# Side-chain swaps in a minibinder against a PqqD family protein

The target is a PqqD family protein from Alphaproteobacteria, possibly a single domain of it.

Target sequence: MTHPAITATMKLIRNDKPIAVDMESETVMMDIDSGAYFALKGSGSYIWAMLERPMMLGEIVQTICDEFDVSESGNVEEAVSQFVGDLFAKGLVHEAE

The site spans target strands bearing Ile19, Val21, Val28, Met30 and Tyr37, bordered by loops that include Asp16 to Pro18, Met23 and Ile32. The binder has 84 residues and meets it mainly through helices 1 and 3.

Starting binder: QKKFSREALQRAMKAFLERLRKKGISSEEEHLSSEEKKEEMRKFREAFEDVLEILEKKEKSPELKEAFKRFYKNAFKKIFGDLQ

Predicted structure:
Amino acid sequence: MTHPAITATMKLIRNDKPIAVDMESETVMMDIDSGAYFALKGSGSYIWAMLERPMMLGEIVQTICDEFDVSESGNVEEAVSQFVGDLFAKGLVHEAE
Amino acid sequence: QKKFSREALQRAMKAFLERLRKKGISSEEEHLSSEEKKEEMRKFREAFEDVLEILEKKEKSPELKEAFKRFYKNAFKKIFGDLQ
Repeated sequence: MTHPAITATMKLIRNDKPIAVDMESETVMMDIDSGAYFALKGSGSYIWAMLERPMMLGEIVQTICDEFDVSESGNVEEAVSQFVGDLFAKGLVHEAE
Repeated sequence: QKKFSREALQRAMKAFLERLRKKGISSEEEHLSSEEKKEEMRKFREAFEDVLEILEKKEKSPELKEAFKRFYKNAFKKIFGDLQ
């Protein structure tokens, strides 16, 4: 299942406005205008790193499957879609084009 | 209108977060006593004040100082806000 606002082929890129700090196991971010605080851990931090450049949701899912042992899971697409959709709703990710 | 570099704010944020890590501050412990929470909050404030002092000595940018204060305020609320 994909997030209603995001399709598997939609090109997505992270918003470069927030200031991000890598802390080994997490990424901490601040929206420079509001000061809003966000923290991403584990695979979320990895996905955030991937989105430095435009990527389709399908490419993100494929990369996660390649880099992590997900052999027992049939819901990786749903999990990634939900997470990226949440970032999109928060304005941390937007459509590249 | 921004009067400071993103890199300067990023460095301040990193310095603060590194100090928290070295002080052993954790927001994962839900069973902290009132005194333990006060001690973590004190260490959190101490880390902020340490970095703020560095900024005042090395940077002549009121805008950077205010941006760092906003970061601190929101980080504090996110980590300790359910105490309210």

All structures and changes in binding here are computed, and none is measured. Each candidate is made from, and compared with, the best design so far, called the parent sequence. Target residues are labelled as such; all others belong to the binder.

## Methionine 13 to arginine, arginine 70 to serine

Predicted affinity (Arg13, Ser70): a steep decline from the parent sequence. Met13 in helix 1 lies against target Ile19, Val21 and Met30, while Arg70 in helix 3 hydrogen-bonds to the backbone of target Ile32. The candidate has no reliable placement. A charge on that nonpolar patch is plausibly costly, and serine may be too short for the hydrogen bond.

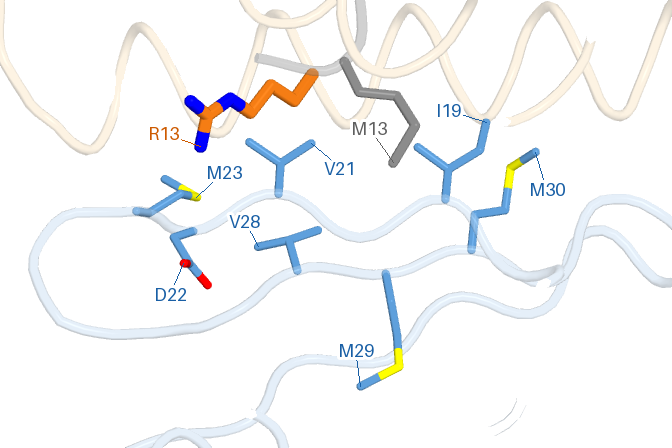
Methionine 13 to arginine near target Ile19, Val21 and Met30, with the old side chain gray, the new one orange and target residues blue. Here and below, any dashes link polar atoms that lie close in one sampled model; the discussion ignores those that don't recur across predictions.

## Arginine 6 to glutamate, leucine 9 to arginine

Carrying Glu6 and Arg9, the binder is predicted to interact far more weakly than the parent sequence, with no dependable docking. In helix 1, Arg6 hydrogen-bonds to the backbone of target Asp16, Lys17 and Pro18, and Leu9 covers target Ile19 and Met30. Glutamate cannot donate to backbone carbonyls, and Arg9 brings charge to a greasy surface; either could matter.

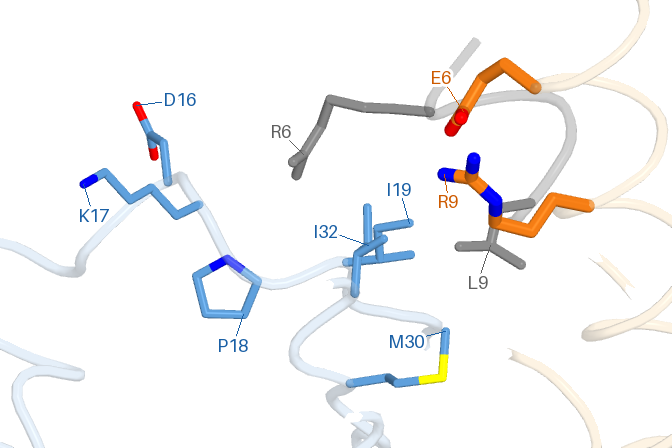
Arginine 6 to glutamate and leucine 9 to arginine, beside target Asp16 to Ile19, Met30 and Ile32.

## Phenylalanine 71 to tyrosine, alanine 75 to glutamine

These helix 3 swaps make the binder bind much worse in the prediction. Phe71 rests on target Met30 and Tyr37, and Ala75 on the same tyrosine. Both replacements add polar groups, which may lack partners here, though the modelled complex is too uncertain to tell.

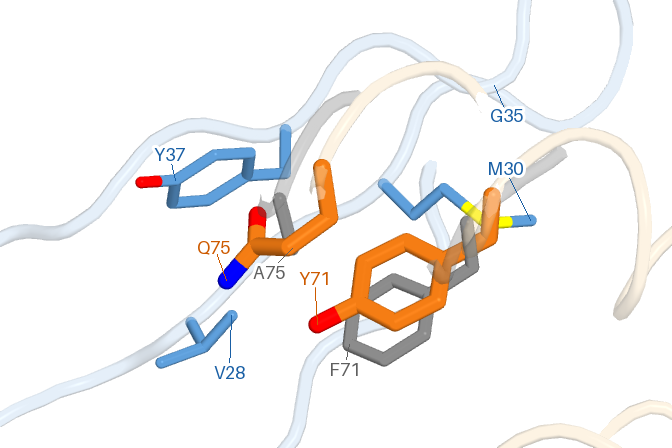
Phenylalanine 71 to tyrosine and alanine 75 to glutamine, near target Val28, Met30 and Tyr37.

## Arginine 6 to valine, leucine 9 to threonine

This pair is predicted to underperform the parent sequence by a wide margin, and no credible binding arrangement emerges. Valine cannot make the side-chain hydrogen bonds of Arg6, and threonine offers target Ile19 and Met30 less nonpolar surface than leucine. Both are also beta-branched, which helices tend to disfavor.

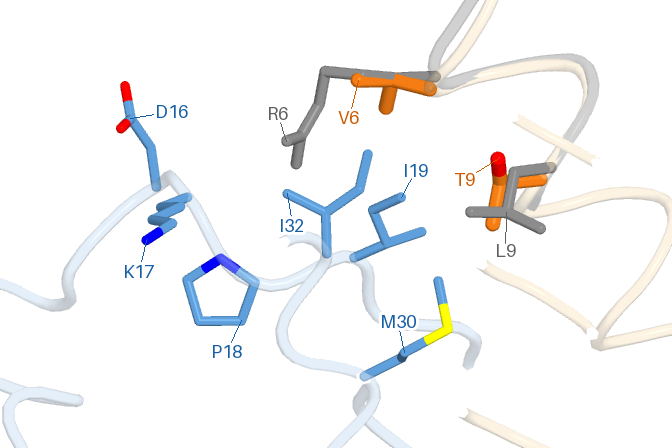
Arginine 6 to valine and leucine 9 to threonine, beside target Asp16 to Ile19 and Met30.

## Leucine 9 to glutamine, glutamate 18 to proline

Predicted affinity (Gln9, Pro18): a large drop, with the binder's placement unresolved. Glutamine puts an amide where Leu9 meets hydrophobic target residues. Proline removes the glutamate that leans on target Met23 and may distort helix 1.

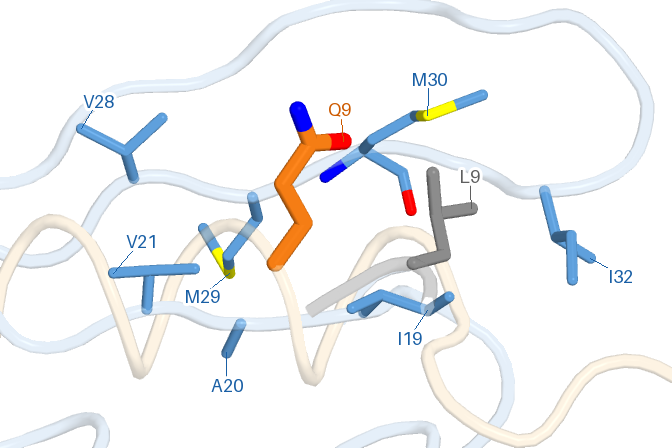
Leucine 9 to glutamine, overlaid on the earlier pose near target Ile19 and Met30.

## Arginine 6 to methionine, lysine 14 to valine

With Met6 and Val14, the modelled interaction is far weaker than that of the parent sequence, and its geometry is uncertain. Lys14 lies along target Val21 and hydrogen-bonds to the backbone of target Asp22. Both swaps strip helix 1 of side-chain donors, suggesting that nonpolar contact cannot replace those bonds.

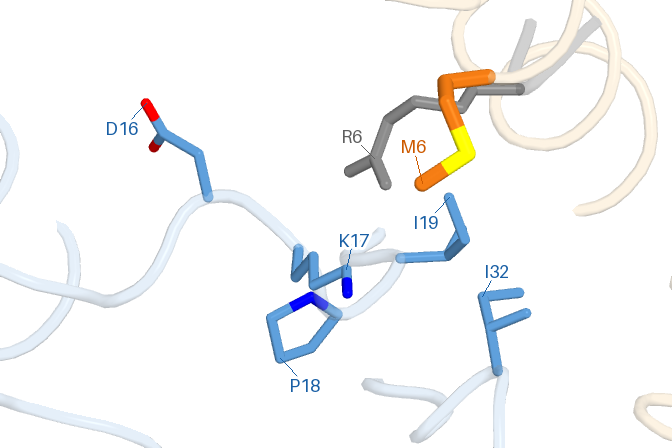
Arginine 6 to methionine beside target Asp16, Lys17, Pro18 and Ile19.

## Arginine 21 to glutamate, phenylalanine 71 to glutamine

The binder is expected to bind much worse with these swaps, and it finds no trustworthy position. Arg21 in helix 1 only grazes target Met23 and Glu24, though a glutamate there could repel the latter. Losing the Phe71 ring from target Met30 and Tyr37 seems the likelier cost.

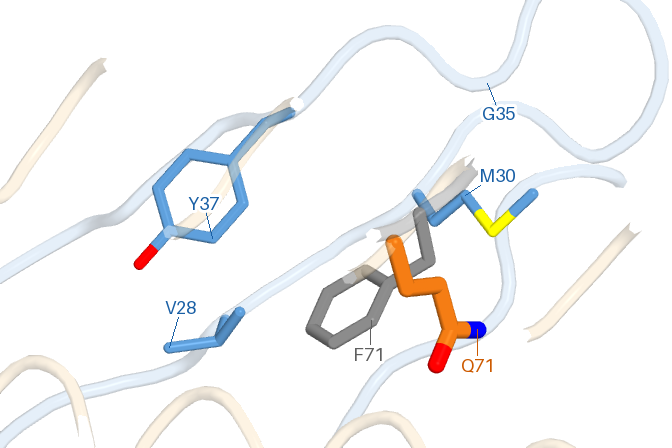
Phenylalanine 71 to glutamine, overlaid on the earlier pose near target Met30 and Tyr37.

## Methionine 13 to isoleucine, alanine 75 to proline

In predicted binding, this candidate falls far short of the parent sequence. Ile13 keeps target Val21 and Met30 but loses Ile19, and Pro75 hardly reaches target Tyr37. The binder shifts, gaining contacts through Gln10, Phe76 and Phe80, while Leu17 leaves target Val21 and Lys78 leaves target Tyr37. Proline may be disturbing helix 3.

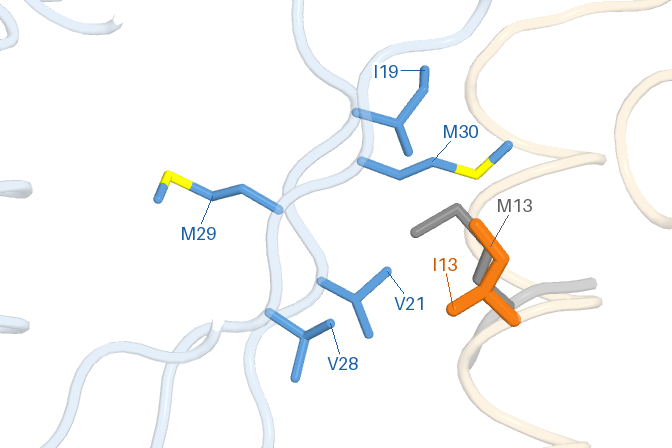
Methionine 13 to isoleucine among target Ile19, Val21, Val28 and Met30.

## Phenylalanine 4 to leucine, alanine 75 to tryptophan

Predicted affinity (Leu4, Trp75): a decline from the parent sequence. Leu4, in the opening loop, retains the contact with target Ile32. Trp75 touches target Val28 as well as Tyr37, but Phe71 loses that tyrosine and Glu18 loses target Met23. The large ring may crowd Phe71, and new contacts elsewhere apparently do not compensate.

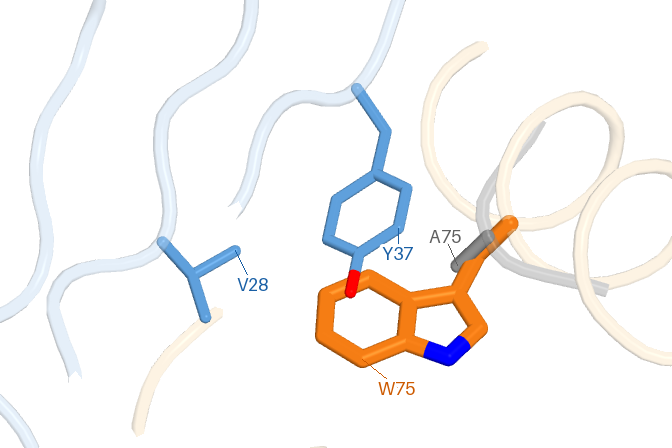
Alanine 75 to tryptophan next to target Val28 and Tyr37.

## Glutamine 10 to methionine, isoleucine 79 to methionine

Carrying both methionines, the binder forms a much weaker predicted interaction. Gln10 in helix 1 touches target Ile19 and hydrogen-bonds to the backbone of target Ala20. Met10 instead meets target Val28 and Tyr37 in a displaced complex, while position 79 loses its faint contact with that tyrosine. The glutamine may help hold the helix in register.

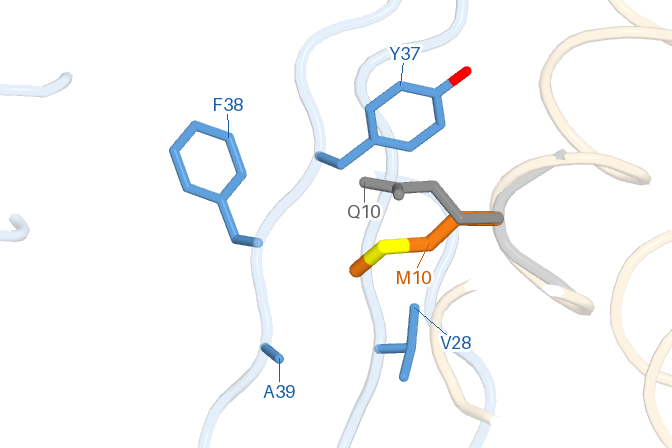
Glutamine 10 to methionine near target Val28 and Tyr37, with the old binder overlaid on the new pose.

## Arginine 6 to proline, alanine 75 to leucine

These swaps make computed binding far worse. Pro6 gives up the hydrogen bonds to the target's Asp16 to Pro18 backbone and only brushes target Ile19. Leu75 still touches target Tyr37, while Leu17 loses target Val21. Every replacement of Arg6 so far fares badly, though always alongside another swap.

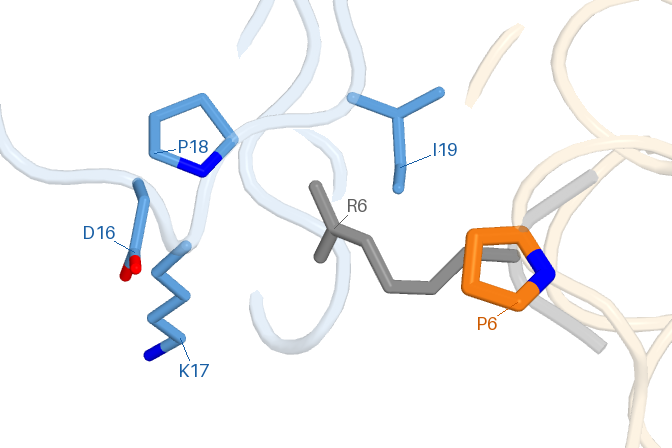
Arginine 6 to proline beside target Asp16, Lys17, Pro18 and Ile19.

## Arginine 70 to phenylalanine, alanine 75 to serine

This pair is predicted to outperform the parent sequence. Phe70 trades the hydrogen bond to target Ile32 for packing against target Met30, Ser34 and Gly35, and Ser75 stays small against target Tyr37. Salt bridges appear from Lys2 to target Asp33 and from Glu28 to target Lys41. Met13 loses target Met30, and Asn74 its hydrogen bond to target Gly35.

Aromatic cover over that methionine and the nearby turn is a plausible benefit, but neither swap is tested alone. Both pass into the new parent sequence.

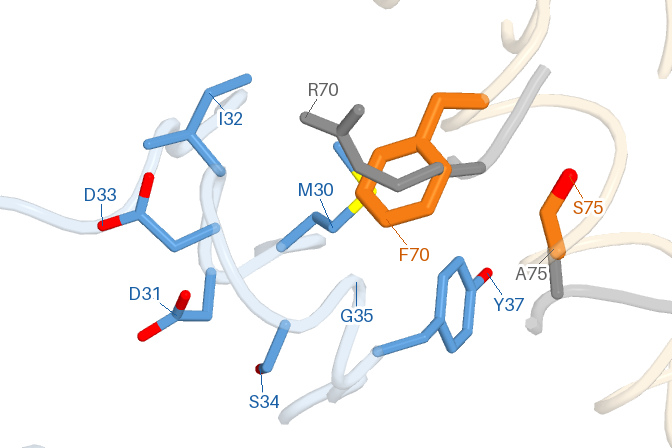
Arginine 70 to phenylalanine and alanine 75 to serine, near target Met30, Ser34, Gly35 and Tyr37.

## Arginine 21 to lysine, lysine 38 to arginine

Predicted affinity (Lys21, Arg38): essentially no departure from the parent sequence, which stays. Arg21 now forms a salt bridge with target Glu24, whereas Lys21 only skims it. Position 38 in helix 2 has no lasting target contact either way. The Lys2 bridge also disappears, so these peripheral charge pairs seem to contribute little.

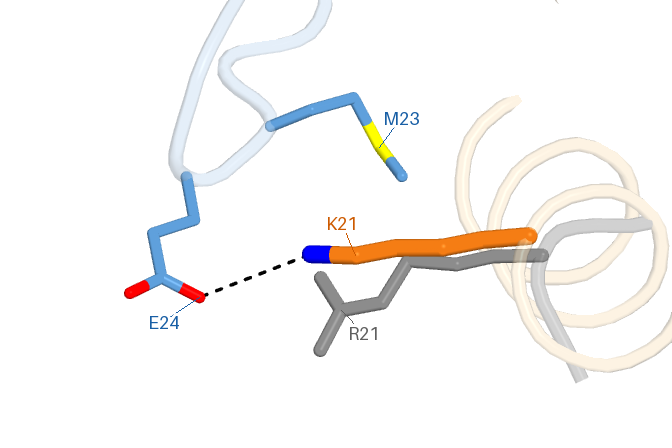
Arginine 21 to lysine near target Met23 and Glu24.

## Glutamate 59 to glycine, lysine 69 to arginine

With Gly59 and Arg69, the modelled interaction roughly matches that of the parent sequence, which is retained. Neither loop position 59 nor helix 3 position 69 engages the target steadily, before or after. The Lys2 bridge and the contact of Leu9 with target Ile19 drop out without evident cost.

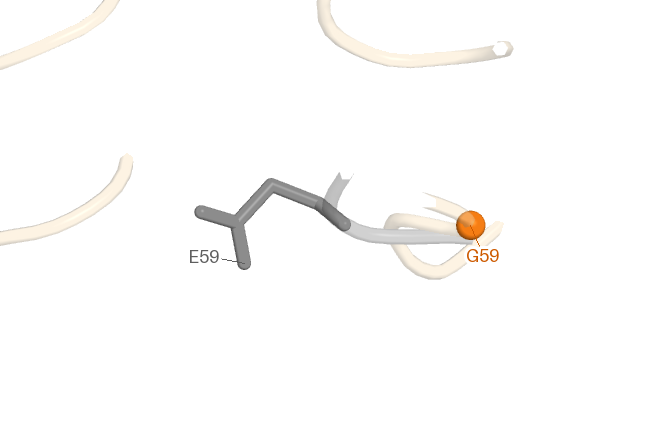
Glutamate 59 to glycine, with the old binder overlaid on the new pose and no target residue close enough to draw.

## Phenylalanine 16 to leucine, glutamate 18 to lysine

These helix 1 swaps make the binder bind better in the prediction. Position 16 has no steady target contact in either form, and Lys18 lies against target Met23 as glutamate does. Arg21 exchanges its bridge to target Glu24 for a hydrogen bond to the backbone of target Met23.

A positive charge may suit the acidic neighborhood of target Asp22 and Glu24, but the contacts do not clearly explain the gain. Both swaps join the parent sequence.

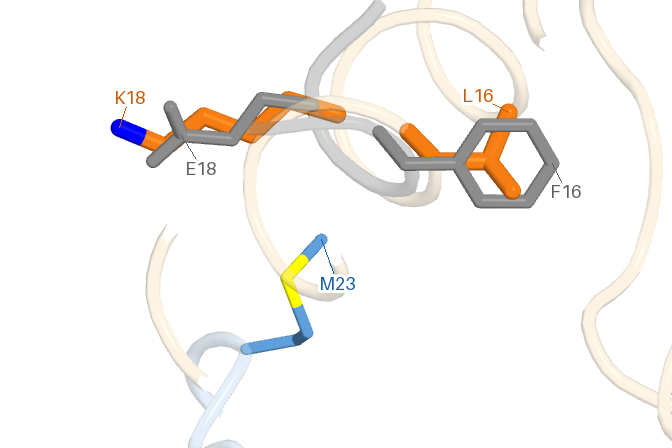
Phenylalanine 16 to leucine and glutamate 18 to lysine, with target Met23.

## Phenylalanine 71 to methionine, isoleucine 79 to arginine

This candidate is predicted to trail the parent sequence by far. Phe71 spans target Val28, Met30 and Tyr37, while Met71 reaches only Met30. Position 79 remains marginal at target Tyr37. Met13 regains target Met30, but Phe70 loses it and Phe4 loses target Ile32. A flexible chain seems a poor substitute for the broad ring.

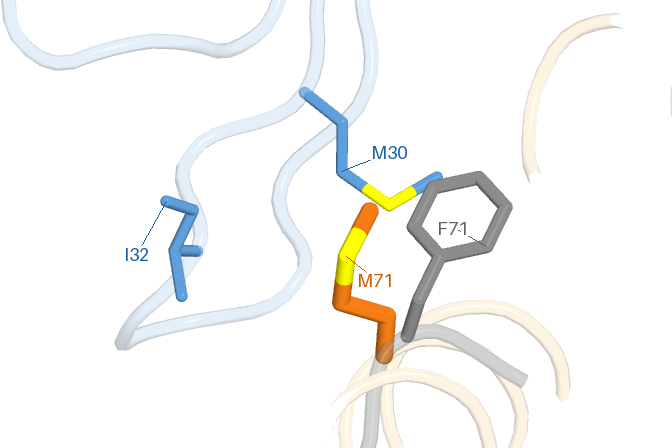
Phenylalanine 71 to methionine near target Met30 and Ile32, with the old binder overlaid on the new pose.

## Asparagine 74 to arginine, lysine 78 to phenylalanine

Predicted affinity (Arg74, Phe78): a sharp decline, although both helix 3 positions gain contacts. Asn74 touches only target Gly35; Arg74 hydrogen-bonds to its backbone and adds target Met30 and Tyr37. Phe78 keeps target Tyr37 and adds Ala39. However, Lys14, Arg21 and Ser27 lose hydrogen bonds to target Asp22, Met23 and Glu26, respectively. Bulk on helix 3 may unseat the other side of the interface.

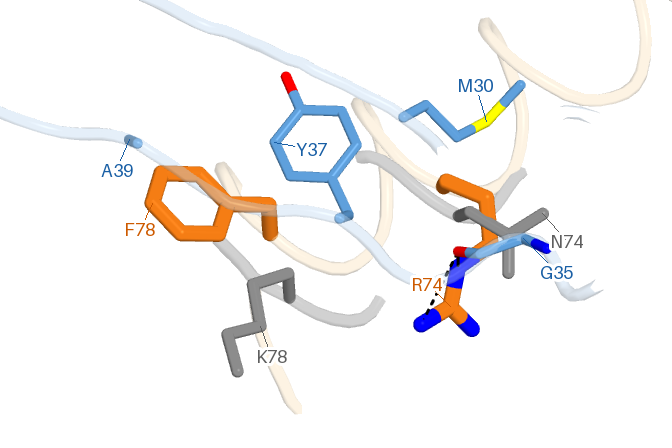
Asparagine 74 to arginine and lysine 78 to phenylalanine, against target Met30, Gly35, Tyr37 and Ala39.

## Phenylalanine 4 to tyrosine, glutamate 28 to aspartate

Carrying these loop swaps, the binder forms a weaker predicted interaction than the parent sequence. Tyr4 scarcely touches target Ile32, where phenylalanine packs. Asp28 loses both the packing and the salt bridge with target Lys41, probably because it is shorter. A new contact from Phe70 to target Asp33 does not appear to offset this.

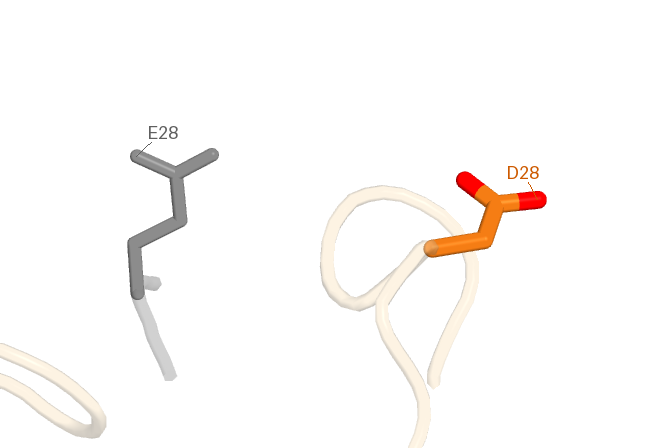
Glutamate 28 to aspartate, with the old binder overlaid on the new pose and no target residue near enough to show.

## Glutamine 1 to asparagine, asparagine 74 to arginine

These swaps are computed to make binding much worse. Position 1 has no steady target contact before or after. Arg74 again reaches target Met30, Gly35 and Tyr37, and Lys14 again loses its bond to target Asp22. Phe70 also leaves target Met30, and the Glu28 salt bridge breaks. The repeated outcome points to Arg74, which may intrude on its neighbors' packing.

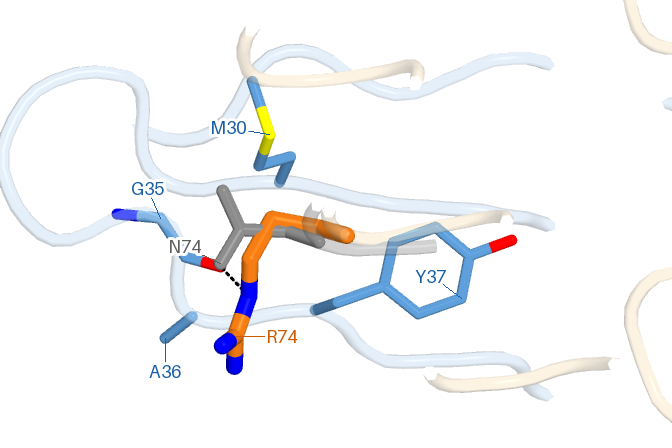
Asparagine 74 to arginine near target Met30, Gly35 and Tyr37.

## The resulting design

The best design carries phenylalanine 16 to leucine, glutamate 18 to lysine, arginine 70 to phenylalanine and alanine 75 to serine. It is predicted to bind better than the starting binder, with a confidently modelled interface.

Final binder: QKKFSREALQRAMKALLKRLRKKGISSEEEHLSSEEKKEEMRKFREAFEDVLEILEKKEKSPELKEAFKFFYKNSFKKIFGDLQ

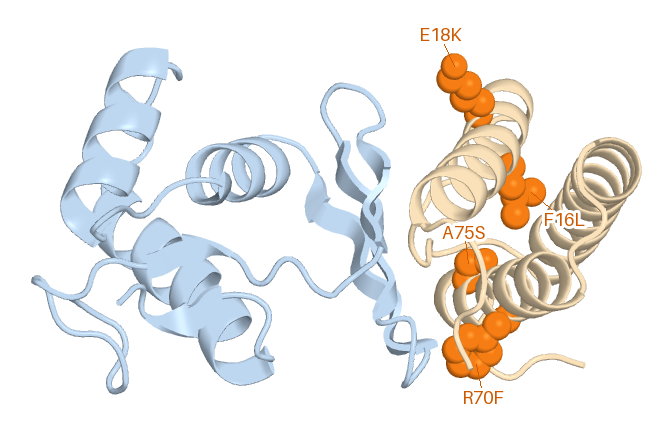
The final complex, with the target pale blue, the binder pale orange and side chains that differ from the start as orange spheres.

## What this target wants from a binder

Since all swaps come in pairs, these preferences are inferences. On helix 1, the predictions favor nonpolar Leu9, Met13 and Leu17 over target Ile19, Val21, Met23 and Val28, with long hydrogen-bond donors at Arg6, Gln10 and Lys14 reaching the target backbone. Lysine appears to suit position 18.

On helix 3, they favor phenylalanines at 70 and 71 around target Met30, a modest side chain such as asparagine at 74, and a small one at 75 against target Tyr37, which Lys78 also touches. At the edges, they favor keeping Phe4 on target Ile32 and Glu28 within reach of target Lys41.

They disfavor charged or polar replacements at 9, 13 and 71, proline in the contacting helices, loss of the helix 1 donors, and bulk at 74 or 75, even when it adds local contacts.